Interviewer: The target is a response regulatory domain-containing protein from Xanthomonas, with this sequence: MNKPMTAPTPAASHLAVVGGTAATAAMQIGTQHPGVAGFSYIIADDHHSVTLAVSLMIADQLGVAASRFSTANTSAALLAACSEQASTPRIVVLDLVMPGSLKRVSLVRAILATNPALKVLVYTAEESAFLARAVMQAGAAGYVAKTSPTAELIDALDGVAKGQTYTDGHIDLDSVSKHAWSTLTDSERAVLVAFCRGSKAHDIVESTGRSYSTVTTHKYNGLNKLGLRDGNDLLPYIYENGLLHELDD

The starting design is a 93-residue minibinder: SEELKKRLKSYEEDLREALKEMREEFKEVEEVIRELEEDEEDEDDDEDREERRVMRAPRKYMIKQMFRELASMFQIIIYLVERIIAVIREMRR

Where do the two meet?

Designer: Binder helix 1 lies against target H47, H48, S49 and L56. Helix 2 supplies most of the interface, running from target N232, P236 and Y239, past the loops bearing A125 and K146, to M57 and D60. All structures and outcomes here are computed predictions, not laboratory measurements.

Interviewer: The first step is E25D/Y79W. What happens?

Designer: Binder E25 only grazes target H47, while binder Y79 rests against target L56 and M57 and hydrogen bonds to D60. Predicted affinity is about the same, so the starting design remains the running best. D25 has no stable contact, and W79 keeps the nonpolar contacts without the hydrogen bond. Binder L80 gains contact with target A53, while binder Y11 and E21 lose some contacts, so gains and losses may balance.

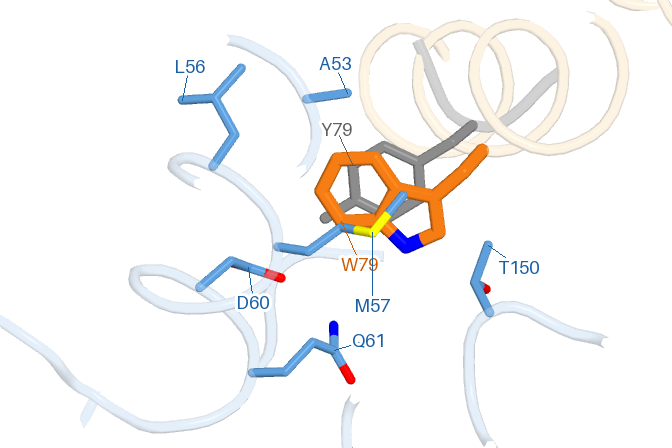
Y79W is shown near target L56, M57 and D60, with the old side chain gray, the new one orange and target residues blue. Only one of the repeated predictions is pictured each time, with dashes for its possible hydrogen bonds; the text follows the consensus of the predictions, so the two can differ.

Interviewer: What about E50K?

Designer: Binder E50, in helix 2, hydrogen bonds to target N232. Reversing its charge leaves predicted affinity essentially level, and the mutation is not kept. K50 finds no lasting partner and the pose shifts, with binder R53 gaining a salt bridge to target E240 and helix 1 losing some contacts. The original hydrogen bond appears dispensable.

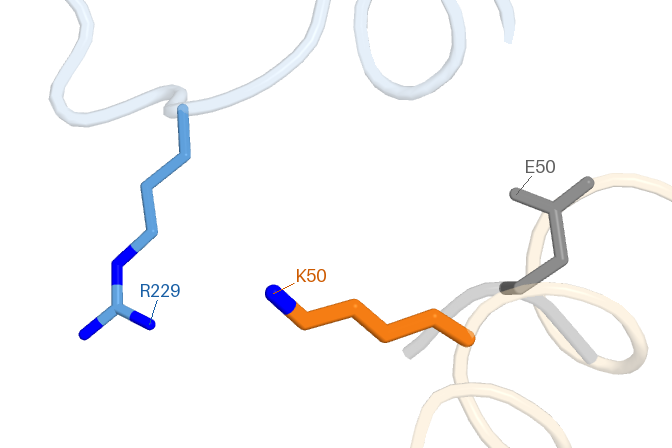
E50K is shown near target R229, with the old binder laid onto the new pose.

Interviewer: How does Y79K fare?

Designer: It removes the binder ring that lies on target L56 and M57 and bonds to D60. Predicted affinity decreases sharply, and tyrosine stays. The variant cannot be placed reliably, so its contacts are unknown. Lysine could in principle pair with target D60, but it probably covers the nonpolar patch much less well than a ring.

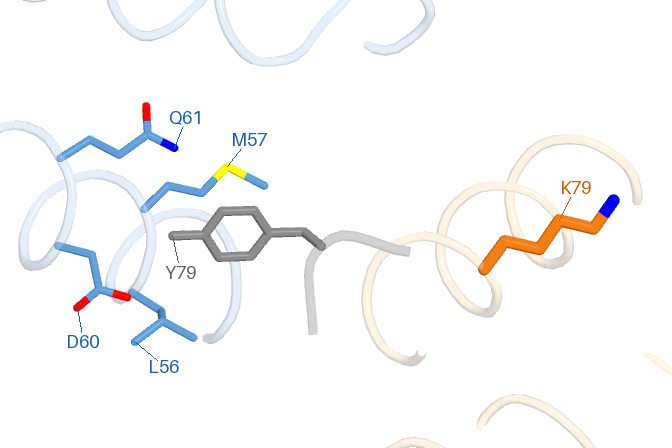
Y79K is laid onto the earlier design's pose beside target L56, M57 and D60.

Interviewer: And R53E/A57V?

Designer: In helix 2, binder R53 forms a salt bridge with target D233, and binder A57 sits against target P236 and E240. The pair decreases predicted affinity and is dropped. E53 has no persistent contact, V57 touches only P236, and binder V54 loses that proline. Placing an acid near D233 is a plausible cause, though the bulkier valine may contribute.

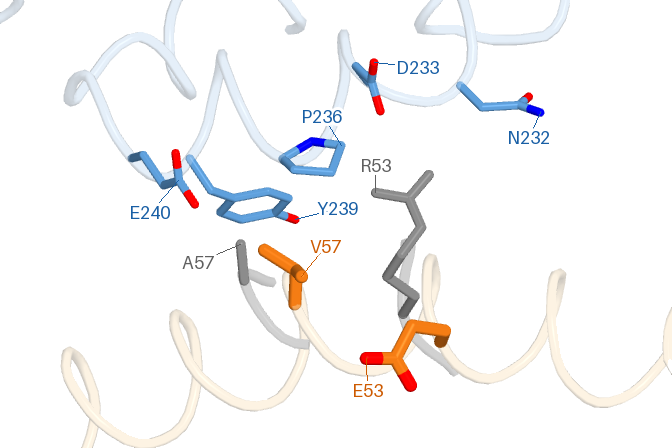
R53E/A57V is shown with target D233, P236 and E240.

Interviewer: What does S72N do?

Designer: Binder S72, further along helix 2, touches target K146. Predicted affinity increases, making this the running best. N72 keeps that contact and adds hydrogen bonds to target Y123 and the K146 backbone. Nearby, binder Q75 gains a bond to the backbone of target T150. The longer amide, which both donates and accepts hydrogen bonds, probably reaches partners that serine cannot.

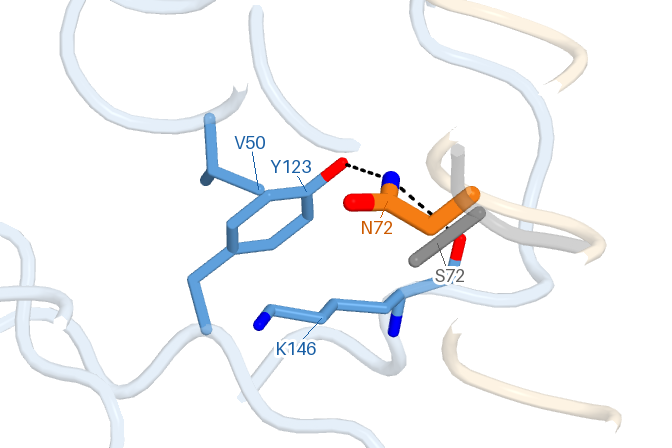
S72N is shown with target V50, Y123 and K146.

Interviewer: With N72 in place, what comes of Q75Y?

Designer: Binder Q75 hydrogen bonds to the backbone of target K146, S148 and T150, and leans on T150. There is a large decrease in predicted affinity, so glutamine is retained. No trustworthy pose emerges for the variant. A bulky, rigid tyrosine probably cannot reproduce the amide's bonds along this stretch of backbone.

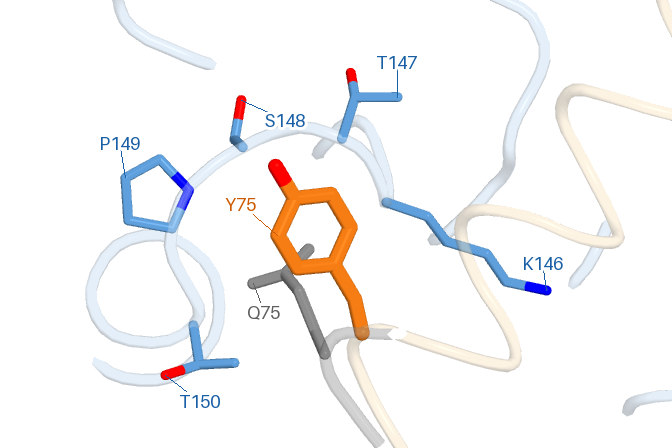
Q75Y is shown beside the target segment from K146 to T150.

Interviewer: How about Y61Q?

Designer: In the running best, Y61 on helix 2 lies against target Y239 and L244. Predicted affinity hardly moves, and Y61 stays. Glutamine still touches Y239 but loses L244, and a few contacts elsewhere disappear. This suggests that a ring is not essential here.

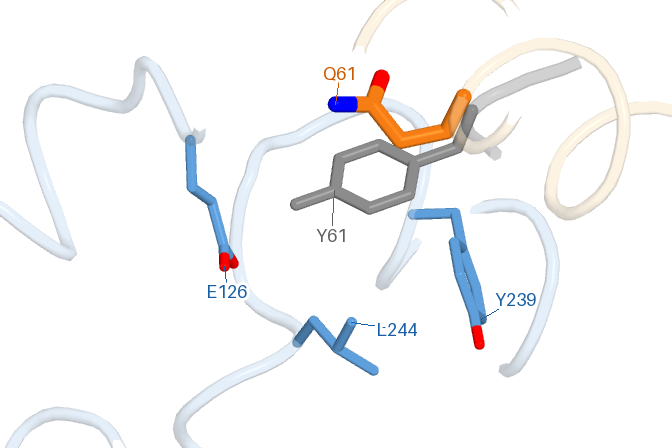
Y61Q is shown with target E126, Y239 and L244.

Interviewer: What follows from A18I?

Designer: Binder A18, in helix 1, only brushes target S49. Predicted affinity is about unchanged, so the mutation is not carried forward. Isoleucine makes fuller contact with S49, but a nonpolar group against a small polar residue may offer little.

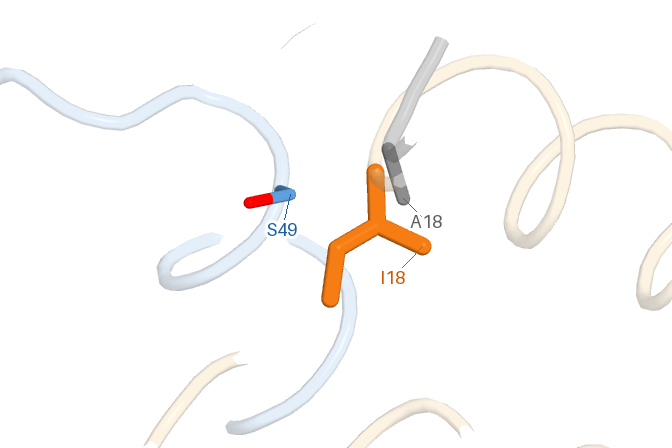
A18I is shown beside target S49.

Interviewer: And E21K?

Designer: Binder E21, also in helix 1, nestles against target H47, H48 and S49, hydrogen bonding to the H48 and S49 backbone and the S49 side chain. With lysine, predicted affinity decreases, and E21 is kept. K21 scarcely reaches S49. A carboxylate can accept hydrogen bonds from backbone NH groups and lysine cannot, which likely explains the loss.

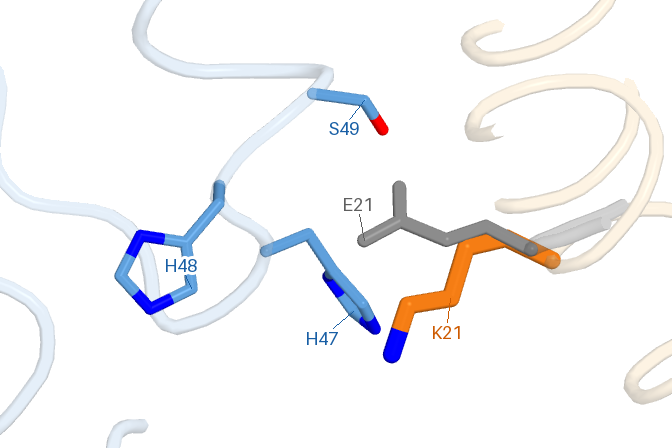
E21K is shown with target H47, H48 and S49.

Interviewer: The next step is N72D/E82L. What does it do?

Designer: Binder N72 bonds to target Y123 and the K146 backbone, whereas binder E82 has no regular target partner. Predicted affinity decreases greatly, and neither mutation survives. D72 loses both bonds and only skims K146, while L82 remains unengaged. Aspartate lacks the amide's donor and brings a charge to a site that includes target D45 and D95. That makes it the likelier cause, but E82L is not tested separately.

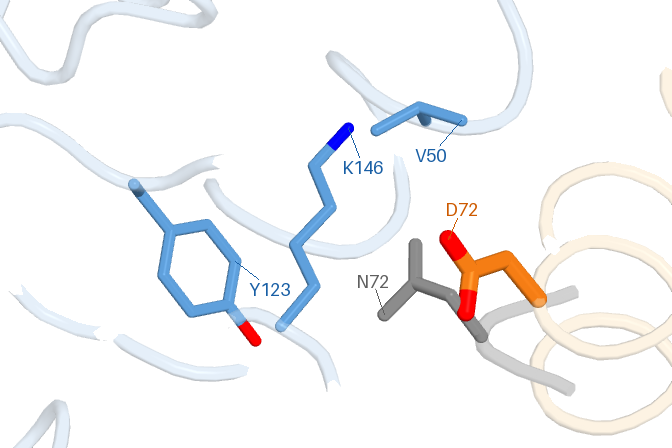
N72D is shown with target V50, Y123 and K146.

Interviewer: What happens with E21L?

Designer: This replaces the binder glutamate that touches target H47 and bonds to H48 and S49. Predicted affinity decreases, leaving the running best as it is. Leucine touches only S49 and makes no hydrogen bonds. Since a neutral residue also does worse, lysine's positive charge is probably not the whole explanation. Both variants lose the glutamate's bonds.

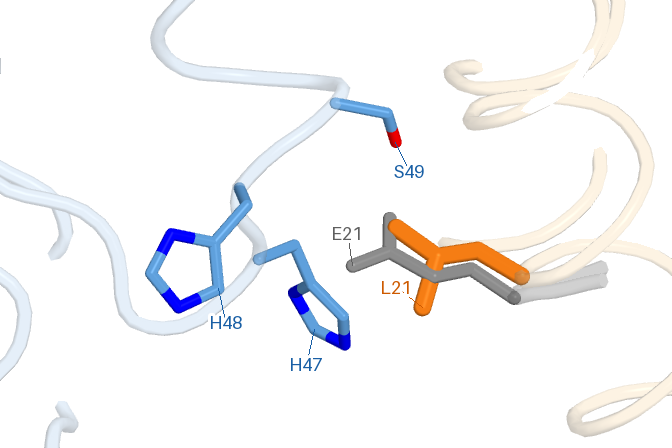
E21L is shown with target H47, H48 and S49.

Interviewer: And E21R/A57G?

Designer: Binder E21 holds those same bonds to target H48 and S49, and binder A57 meets target P236 and E240. The result is a steep decrease in predicted affinity, and both are discarded. R21 touches S49 without bonding, and G57 makes only faint contact with target P236 and Y239. Glycine removes a methyl group and tends to destabilize helices, which may compound the lost bonds, though the effects cannot be separated.

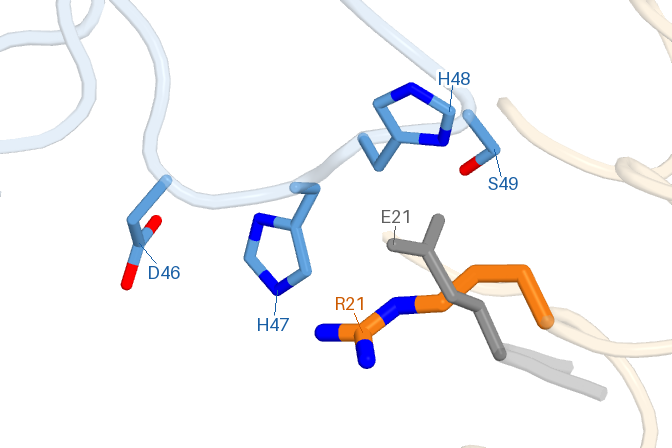
E21R is shown with target D46, H47, H48 and S49.

Interviewer: What about D14L/P58R?

Designer: Binder D14, in helix 1, hardly reaches target L52, and binder P58, in helix 2, rests on target Y239. Together the mutations increase predicted affinity, and both join N72 in the running best. L14 fits against target S49, L52 and A53. R58 keeps the Y239 contact, which binder A57 now shares. Leucine probably suits this largely nonpolar patch better than aspartate, and removing proline may steady helix 2, but neither can be credited alone.

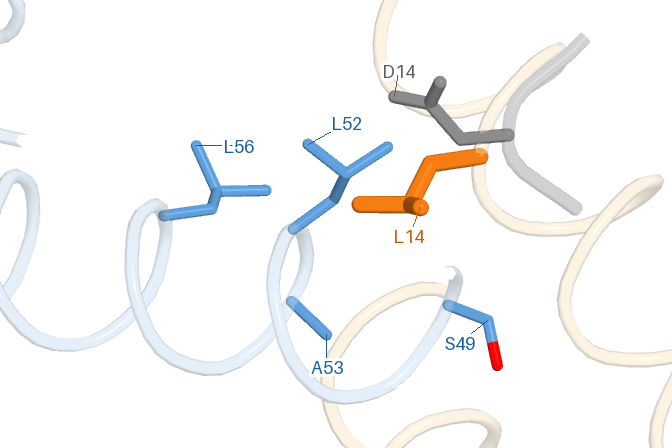
D14L is shown with target S49, L52, A53 and L56.

Interviewer: How does V32G/Y79F fare?

Designer: Binder V32, in helix 1, has no consistent target contact, and binder Y79 now touches target M57 and bonds to D60. Predicted affinity holds roughly steady, so neither is adopted. G32 stays unengaged, and F79 lies on target L56 and M57 without the bond. Alongside the tryptophan and lysine variants, this suggests that the ring matters more than the hydroxyl.

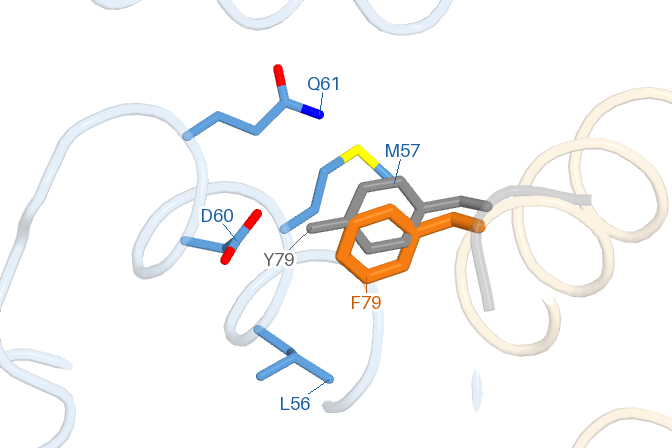
Y79F is shown with target L56, M57 and D60.

Interviewer: Which design is best overall?

Designer: The one carrying D14L/P58R/S72N, which has a confidently modelled interface and a large increase in predicted affinity over the start: SEELKKRLKSYEELLREALKEMREEFKEVEEVIRELEEDEEDEDDDEDREERRVMRARRKYMIKQMFRELANMFQIIIYLVERIIAVIREMRR

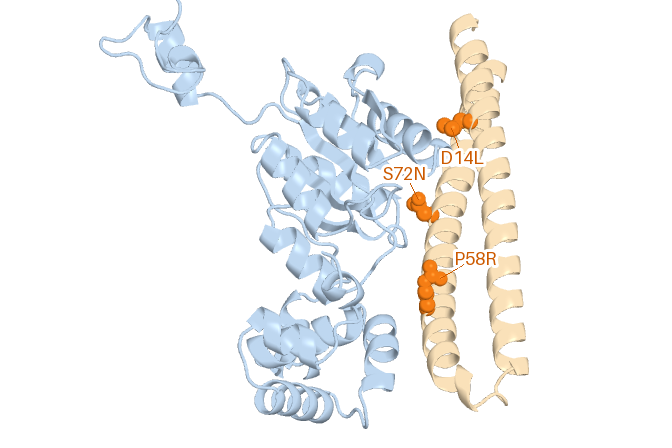
The whole final complex is shown with the target pale blue, the binder pale orange and the side chains of D14L/P58R/S72N as orange spheres.

Interviewer: What does this target want from a binder?

Designer: The predictions favor polar side chains matched to the target's backbone and hydroxyls: glutamate at binder position 21 for target H48 and S49, asparagine at 72 for target Y123 and K146, and glutamine at 75 for the target backbone from K146 to T150. They also favor an aromatic ring at 79, beside target L56 and M57.

With less certainty, because the evidence comes from paired mutations, they favor binder L14 against target L52 and A53, binder R58 beside target Y239, binder R53 opposite target D233, and binder A57 against target P236. Binder positions 18, 50 and 61 tolerate the replacements tried.

The predictions argue against a basic or nonpolar residue at 21, tyrosine at 75 and lysine at 79, and probably against an acid at 53 or 72.